Antibody variants against a Haladaptatus DUF7344 domain-containing protein

Target sequence: MVGEAMTNSETPTETGISTAAPSTRDLSNVFDALQRPERRTVLSFLHECDADTIELDELGAHVSSRLTGTDETLVRSMLHHHHLPKLADYGFIDYDRTTLVIRPCADVDELLPLFVE

Starting antibody Fv, numbered sequentially along each chain: VH: QVQLVESGGGVVRPGRSLRLSCAASGFTFSSDDMNWVRQAPGKGLEWVAYISSGGNRKYYRDSVKGRFTISRDDSKNTLYLQMNSLRTEDTAVYYCAREPDILDPGGSTVGAMDVWGLGTTVTVSS VL: DIVMTQSPLSLSVTPGEPASISCRSSQSVTPLPGIYFLDWYLQKPGHSPQLLIYLNTYRFSGVPDRFSGSGSGTEYTLKISRVEAEDVGVYYCMQTYEHPYTFGQGTKLEIK

A model of the two together, with the target as the first chain:
């Protein structure tokens, strides 16, 4: 990189192709996140919507509509208490538990070709 | 064949330290959250600490915050509890317990601990 | 912390008869109807705890259907429709609504 120019942080000019994985995700975290249909459905929906943010209620309605035999109330609760915190830990989303708003991380689209619906 | 085996318990004086280990086998350890639960002699169960899969979220009961540290090494399929500044009220059998990502039936759950170790005994006495 | 209070603390039952164990929480652990963050465990004498019921109403794999959970809000009940000798031990409820997870004091079940 030309000059540690300062400030902060990263980028690239990169000379050549970047192969860096996202800082909070490695391949084992990706595979773990993708083990559950609920989490795959969340990530696919965020990609399809191409929205800056999604609210939990909208996400829950979508996930329950795609997963047969599931009650929307149960799906919403498990998203809030389990799946969204796990996706956030792995760096796929930012989830605000107070406002119940989900924001996809910028590099999620790079990983979506690994998904199988 | 899913199994958790604790070790590292012993008899120590107050103020000393111990490190408990929990060896996991028969399942994908890295995918599951883990807990430590203790039981003082003749007493009930008491939750101690939690660590998420991947290790990013950790929670402790108030009486052990600042003294105990939960950690995991997924490459060794091992959960740890570092216990510093031990007190007589920490005397108990310590269990590790799996909080799985998937629990049959119904898929996901929160907080349910489906597999427990046999426990390791910690005695803190002057 | 959410305080979980069980009653009775000890219960003596004739084989084949029903048993009922109550668990009360200091605040609701039912954030929405149909979602109950309450589990039940059995600790048989000399053994580690084992999961019986999760989310109040789901029986864990291998748990007989004579065990059932019910309740909502701050009041929950574990029922055993016909007690058998293998059911002896200490029963615990535990809330999973928030950390720290908290157990009730336990209910010791014995056979008369």
């Amino acid at each position: 990189m030309v000059g540690e120019a300062m400030t902060n942080s990263e980028t690239p000019t990169e000379t050549g192709i970047s192969t860096a994985a996202p800082s909070t995700r490695d391949l084992s975290n990706v595979f773990d996140a993708l083990q559950r249909p609920e989490r795959r459905t969340v990530l696919s929906f965020l990609h399809e919507c191409d929205a800056d943010t999604i609210e939990l209620d909208e996400l829950g309605a979508h996930v329950s509509s795609r997963l047969t035999g599931t009650d929307e109330t149960l799906v919403r609760s498990m998203l809030h208490h389990h799946h969204l915190p796990k996706l956030a830990d792995y760096g796929f989303i930012d989830y605000d538990r107070t406002t119940l708003v989900i924001r996809p991380c910028a590099d999620v689209d790079e990983l979506l070709p690994l998904f199988v619906e | 064949q899913v199994q958790l085996v604790e070790s590292g318990g012993g008899v120590v004086r107050p103020g000393r330290s111990l490190r408990l280990s929990c060896a996991a086998s028969g399942f994908t350890f890295s995918s599951d959250d883990m807990n430590w639960v203790r039981q003082a002699p003749g007493k009930g169960l008491e939750w101690v600490a939690y660590i998420s899969s991947g290790g990013n979220r950790k929670y402790y009961r108030d009486s052990v915050k600042g003294r105990f540290t939960i950690s995991r090494d997924d490459s060794k399929n091992t959960l740890y509890l570092q216990m510093n500044s031990l007190r007589t009220e920490d005397t108990a059998v310590y269990y590790c317990a799996r909080e799985p990502d998937i629990l049959d039936p119904g898929g996901s759950t929160v907080g349910a601990m489906d597999v427990w170790g046999l426990g390791t005994t910690v005695t803190v006495s002057s | 912390d959410i305080v979980m209070t069980q009653s009775p603390l000890s219960l003596s039952v004739t084989p084949g008869e029903p048993a009922s164990i109550s668990c009360r929480s200091s605040q609701s652990v039912t954030p929405l109807p149909g979602i109950y963050f309450l589990d039940w465990y059995l600790q048989k004498p000399g053994h580690s705890p084992q999961l019986l019921i999760y989310l109040n109403t789901y029986r864990f794999s291998g748990v007989p259907d004579r065990f059932s959970g019910s309740g909502s809000g701050t009041e929950y009940t574990l029922k055993i429709s016909r007690v058998e000798a293998e059911d002896v031990g200490v029963y615990y409820c535990m809330q999973t609504y928030e950390h720290p997870y908290t157990f009730g004091q336990g209910t010791k079940l014995e056979i008369k």

All structures and changes in binding described here were predicted by computation, and none was measured.

1. The first candidate changed S to L at heavy position 53, in CDR-H2, where the serine hydrogen-bonded to target K86 and Y90. It came out far behind the starting design in the prediction. No reliable pose emerged, but leucine cannot make those bonds and may have been too bulky for the site.

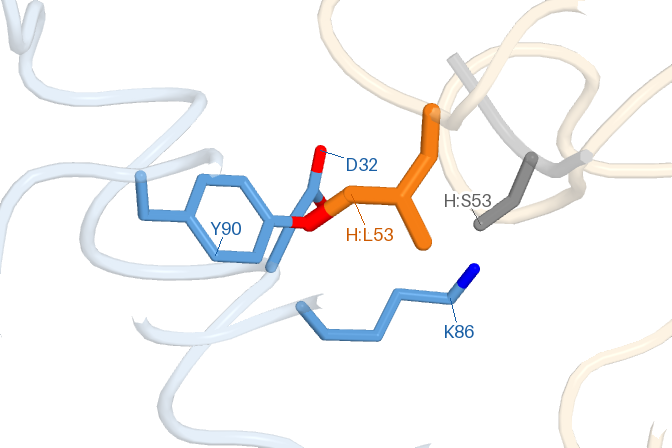
S to L at heavy position 53, with the old side chain in gray, the new one in orange and target D32, K86 and Y90 in blue. Each close-up shows one of several predicted models, with close polar atoms joined by dashes; the text goes by what most predictions agree on, which may be fewer bonds.

2. Three heavy edits came together: S to R at position 53, N to R at 56 and R to K at 57. Heavy S53 bonded to target K86 and Y90, heavy N56 to the backbone of target D89, and heavy R57 formed a salt bridge with that aspartate. Predicted affinity decreased sharply from the start. The complex could not be modelled with confidence, though replacing the small serine was again a plausible cause.

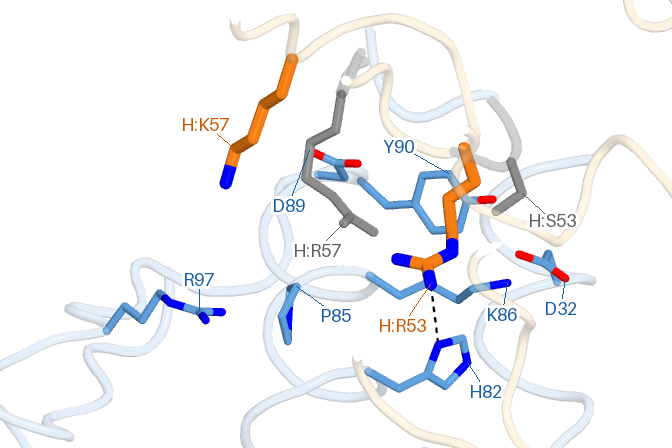
S to R at heavy position 53 and R to K at 57, with target K86, D89, Y90 and R97.

3. In CDR-H3, S to V at heavy position 108 removed a hydroxyl that bonded to target H83. The edit was predicted to be tolerated, and the start remained the running best. Valine rested against target M78, so a nonpolar contact may have made up for the lost bond.

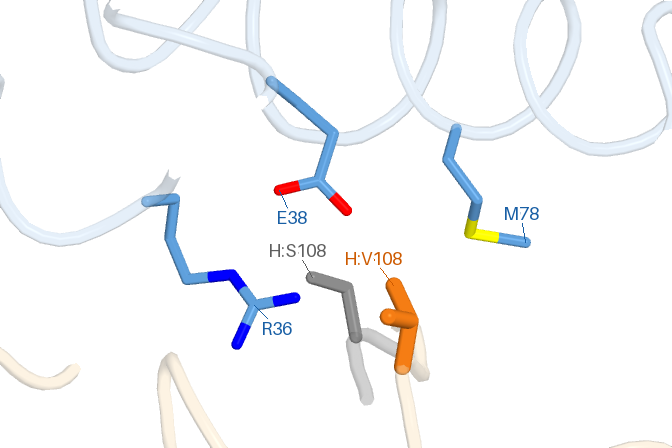
S to V at heavy position 108, with the old binder overlaid on the new pose beside target R36, E38 and M78.

4. This candidate changed G to A at heavy position 54, where the glycine only grazed target Y90. It scored above the start and became the running best. Alanine packed against target D89 and Y90, while the hydrogen bond from heavy N56 moved from the backbone of target D89 to its side chain. The added methyl group probably filled a small gap.

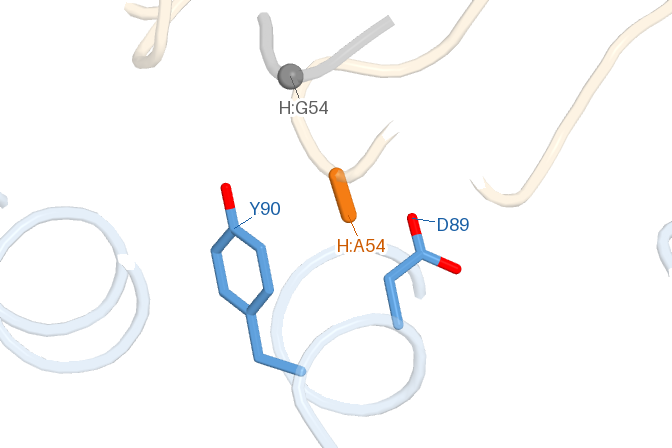
G to A at heavy position 54, with target D89 and Y90.

5. The edit S to T at heavy position 108 replaced a serine that now touched target M78 as well as bonding to H83. Predicted affinity was about unchanged, and the edit was not kept. Threonine bonded to target R36 and lay against M78, H82 and H83, apparently an even trade for the old arrangement.

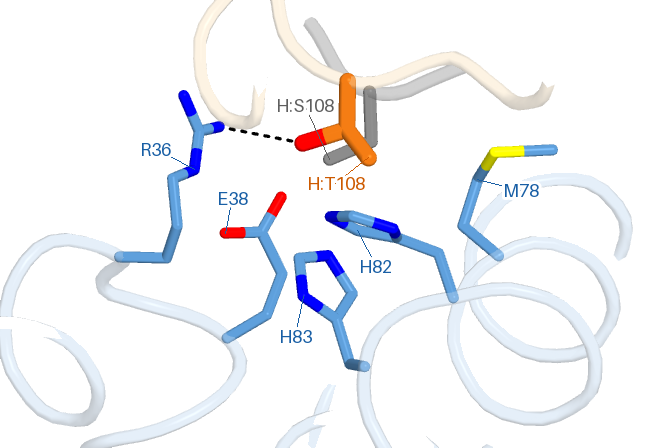
S to T at heavy position 108, with target R36, M78, H82 and H83.

6. This candidate combined D to E at heavy position 101, P to F at light position 31 and I to V at light position 35. Heavy D101 formed a salt bridge with target R39, bonded to H82 and touched R36 and K86. In CDR-L1, light P31 had no steady contact, and light I35 touched target T73, L74 and S77. Predicted affinity increased, and all three edits entered the running best. Glutamate kept the salt bridge and hydrogen bond, valine kept the same partners, and phenylalanine reached target L56, H80, H81 and L100. Light L32 also gained contact with target R76, and the backbone of light Y97 bonded to target H81. Burial of the aromatic ring seemed the likeliest benefit, but no variant isolated it.

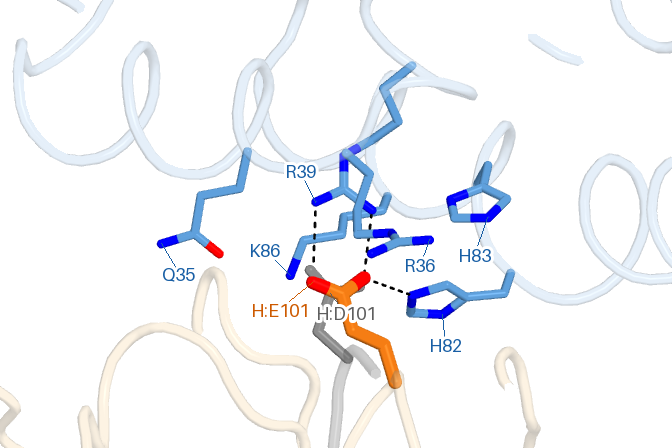
D to E at heavy position 101, with target R36, R39, H82 and K86.

7. In CDR-H1, D to T at heavy position 33 replaced an aspartate that merely brushed target H82. The candidate scored level with the running best and was set aside. Threonine found no lasting partner, suggesting that this position contributed little directly.

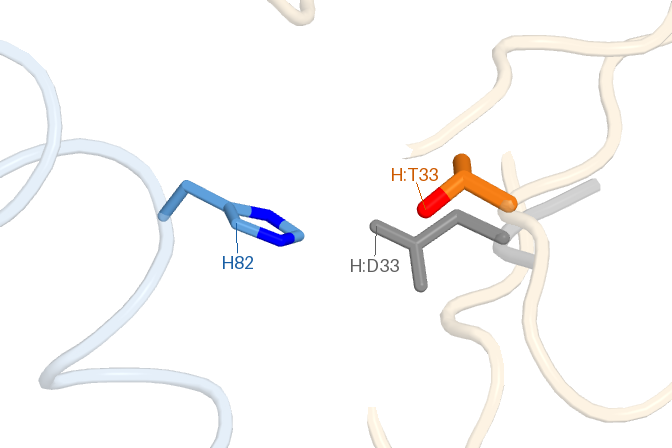
D to T at heavy position 33, with target H82.

8. The light chain took F to L at position 31, L to D at 32 and F to S at 37. On the target, the old residues had respectively covered the patch around L56 and H80, the T73 and R76 pair, and S77, M78 and H81. The combination was predicted to be severely damaging. Leucine retained only target H81, aspartate hydrogen-bonded to target S77, and serine made no steady contact. Light Y97 also lost its hold on target H81. The new polar bonds probably could not replace so much nonpolar packing.

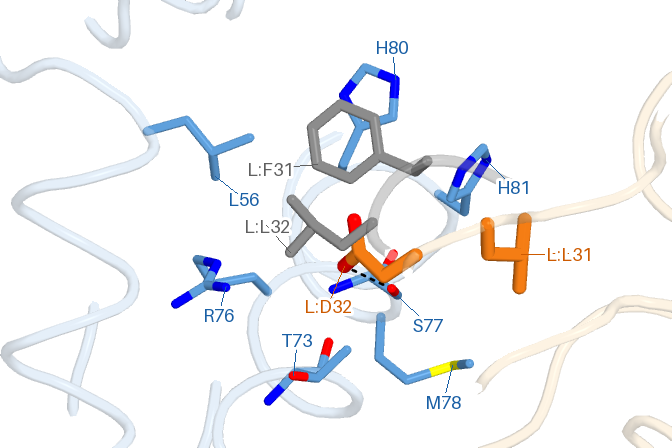
F to L at light position 31 and L to D at 32, with target L56, T73, R76, S77, H80 and H81.

9. Here S to R at heavy position 31 joined S to V at heavy position 108 and Y to L at light position 97. Heavy S31 bonded to target D32 and, through its backbone, K86. Heavy S108 by now bonded to target E38 and touched M78, while light Y97 met target H81. The prediction showed little change, so the running best stood. Arginine lost both bonds but lay against target D32, valine touched target M78, H82 and H83, and leucine preserved the packing and backbone bond to target H81. Small gains and losses may have cancelled.

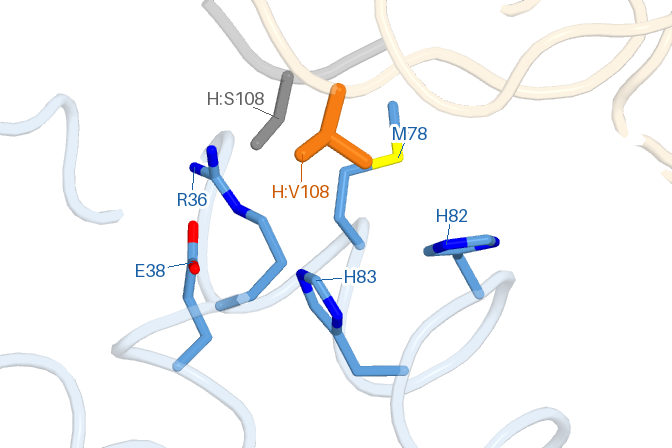
S to V at heavy position 108, with target E38, M78, H82 and H83.

10. The edit S to R at heavy position 31 returned, with S to A at heavy position 108 and L to S at light position 32. The old residues contacted target D32 and K86, E38 and M78, and T73 and R76, respectively. This candidate scored far below the running best. Arginine touched target Q35 and kept the backbone bond to K86, alanine met target M78 and H82, and the new serine scarcely reached target T73. Heavy S53 lost its bond to target Y90. Since candidate 9 had tolerated the arginine, losing light L32 was the likeliest cause.

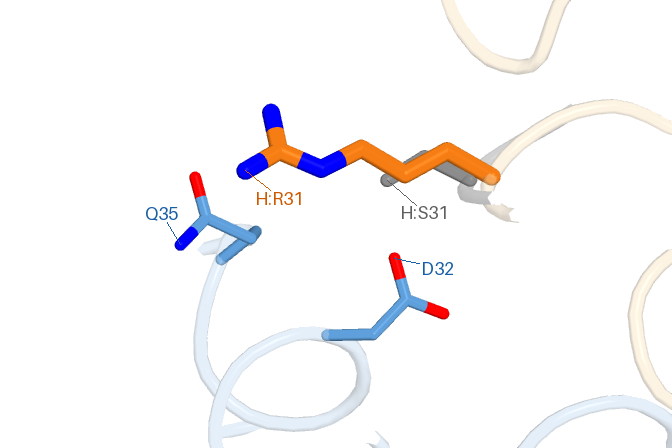
S to R at heavy position 31, with target D32 and Q35.

11. This candidate carried S to H at heavy position 108, L to E at light position 32 and V to L at light position 35. The serine had contacted target E38 and M78, the leucine target T73 and R76, and the valine target T73, L74 and S77. The set was expected to reduce affinity. Histidine lay against target L74 and M78, glutamate kept both partners and added a salt bridge to target R76, and light L35 touched only target L74. The salt bridge may not have repaid the cost of partly burying a charge and loosening nearby packing.

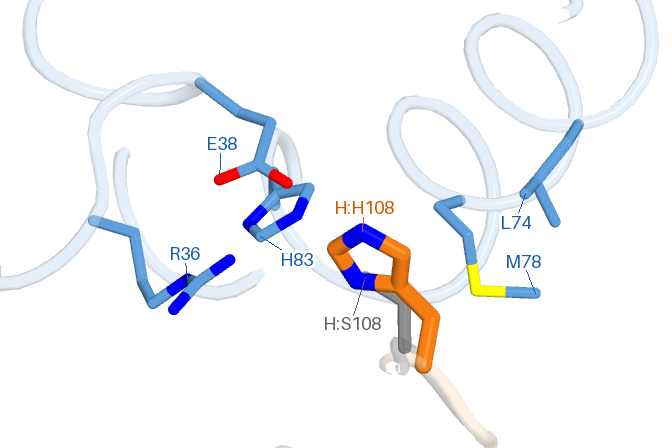
S to H at heavy position 108, with target E38, L74 and M78.

12. The edit T to S at heavy position 109 trimmed a side chain in glancing contact with target M78. Predicted affinity held steady, and threonine was retained. Serine made the same faint contact, so the methyl group probably did little in this pose.

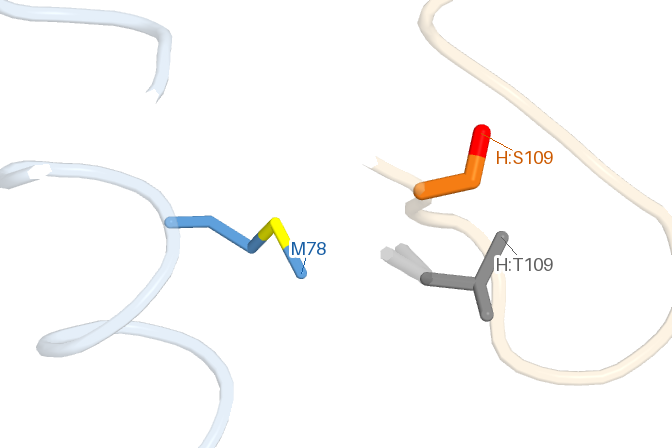
T to S at heavy position 109, with target M78.

13. The edits were S to N at heavy position 52, V to T at heavy position 110 and L to E at light position 32. The serine hardly reached target D89, the valine sat against target M78, H81 and H82, and the leucine against target T73 and R76. The candidate came out behind the running best in the prediction. Asparagine bonded to target D89 and glutamate paired with target R76, but threonine only skimmed the valine's partners. Polar gains again seemed insufficient to offset the loss of nonpolar side chains.

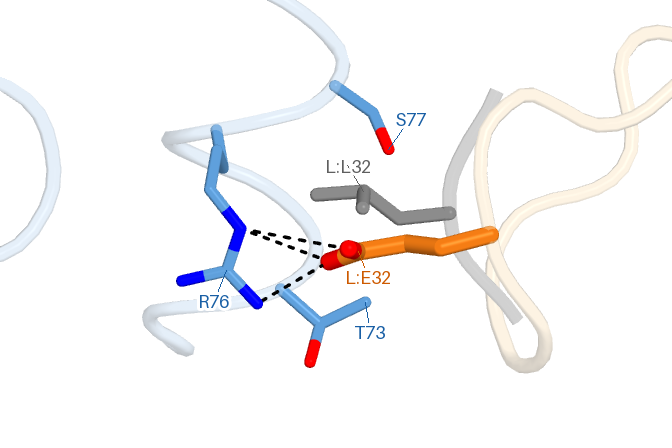
L to E at light position 32, with the old binder overlaid on the new pose beside target T73, R76 and S77.

14. Adjacent light residues changed: F to L at position 31, L to R at 32 and P to A at 33. The phenylalanine had covered target L56, H80, H81 and L100, the leucine target T73 and R76, and the proline just grazed target T73. Predicted affinity decreased steeply. With no trustworthy pose the cause stayed uncertain, though losing the ring and placing a positive charge near target R76 could both have contributed.

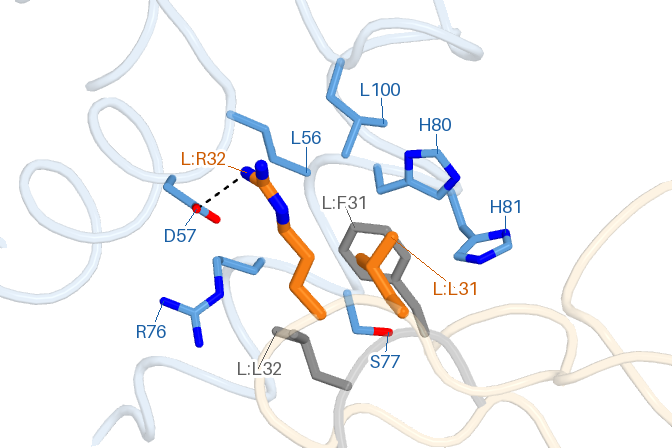
F to L at light position 31 and L to R at 32, with target L56, R76, H80, H81 and L100.

15. This candidate combined S to G at heavy position 31, P to L at light position 33 and L to I at light position 55. The serine bonded to target D32 and K86, the proline brushed target T73, and the leucine rested on target M78. It scored far below the running best. Glycine lost both bonds, while the light contacts changed little. Candidate 9 had lost the same bonds without penalty, so the contacts did not explain the result; altered loop flexibility was one possibility.

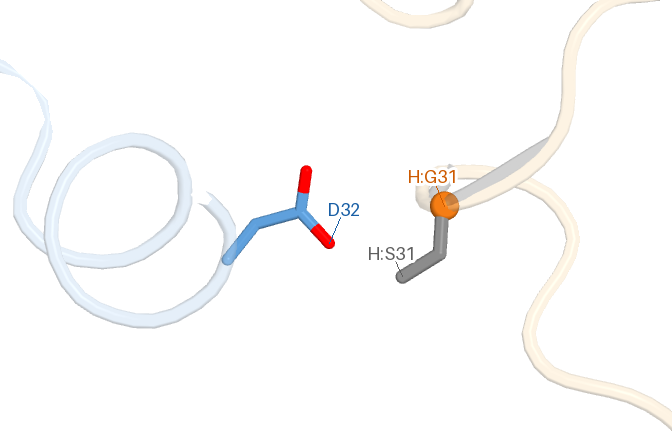
S to G at heavy position 31, with the old binder overlaid on the new pose beside target D32.

16. Aromatic residues entered through S to W at heavy position 53, E to Y at heavy position 101 and V to F at light position 35. The serine had bonded to target K86 and Y90, the glutamate to target R39 and H82, and the valine touched target T73, L74 and S77. Together the edits were expected to reduce affinity greatly. No dependable pose was obtained, but crowding and the loss of polar bonds were plausible reasons.

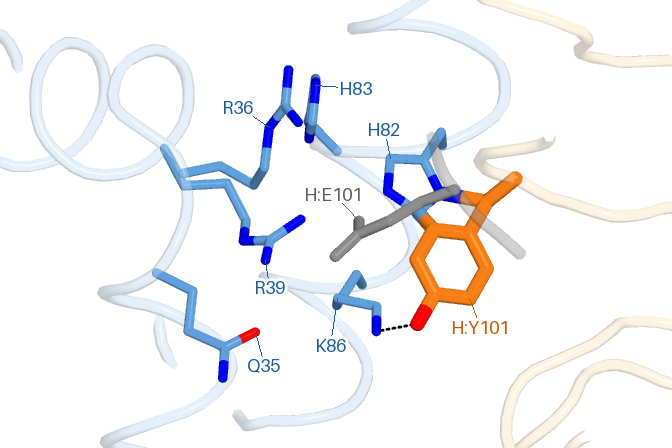
E to Y at heavy position 101, with target R36, R39, H82 and K86.

17. In CDR-H3, G to L at heavy position 111 replaced a residue with no steady target contact. The edit was predicted to be advantageous and joined the running best. Leucine packed against target M78 and H82. Around it, heavy T109 gained bonds to target R36 and E38, heavy V110 left target H81 and H82, and heavy S108 left target M78. The leucine probably filled nonpolar space and reseated the loop.

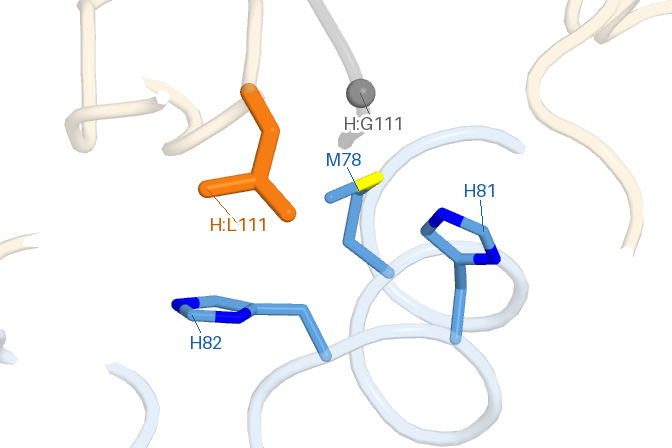
G to L at heavy position 111, with the old binder overlaid on the new pose beside target M78, H81 and H82.

Candidate 17 was the overall best, far ahead of the start in the prediction and with a confidently modelled interface. It carried G to A at heavy position 54, D to E at heavy 101, G to L at heavy 111, P to F at light 31 and I to V at light 35.

Final design: VH: QVQLVESGGGVVRPGRSLRLSCAASGFTFSSDDMNWVRQAPGKGLEWVAYISSAGNRKYYRDSVKGRFTISRDDSKNTLYLQMNSLRTEDTAVYYCAREPEILDPGGSTVLAMDVWGLGTTVTVSS VL: DIVMTQSPLSLSVTPGEPASISCRSSQSVTFLPGVYFLDWYLQKPGHSPQLLIYLNTYRFSGVPDRFSGSGSGTEYTLKISRVEAEDVGVYYCMQTYEHPYTFGQGTKLEIK

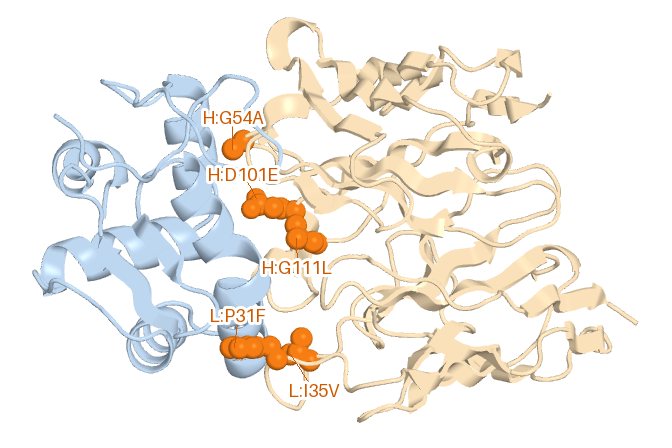
The final complex, with the target in pale blue, the binder in pale orange and side chains that differ from the start as orange spheres.

Against the target's charged and polar residues, the predictions favored closely fitted partners. These were serine at heavy 53 for target K86 and Y90, alanine beside it at heavy 54, heavy N56 and R57 around target D89, and an acidic residue at heavy 101 for target R39. Along the target helix from T73 to H82, they favored nonpolar side chains: leucine at heavy 111 and light 32, phenylalanine at light 31 and 37, and a compact branched residue at light 35. The light chain preferences rested on combined edits and were less certain individually.

Heavy 33, 108 and 109 tolerated modest substitutions without predicted gain. The predictions disfavored every candidate with a large residue at heavy 53, a polar or charged residue at light 32, or leucine in place of light F31. New hydrogen bonds and salt bridges did not rescue candidates that gave up these nonpolar side chains.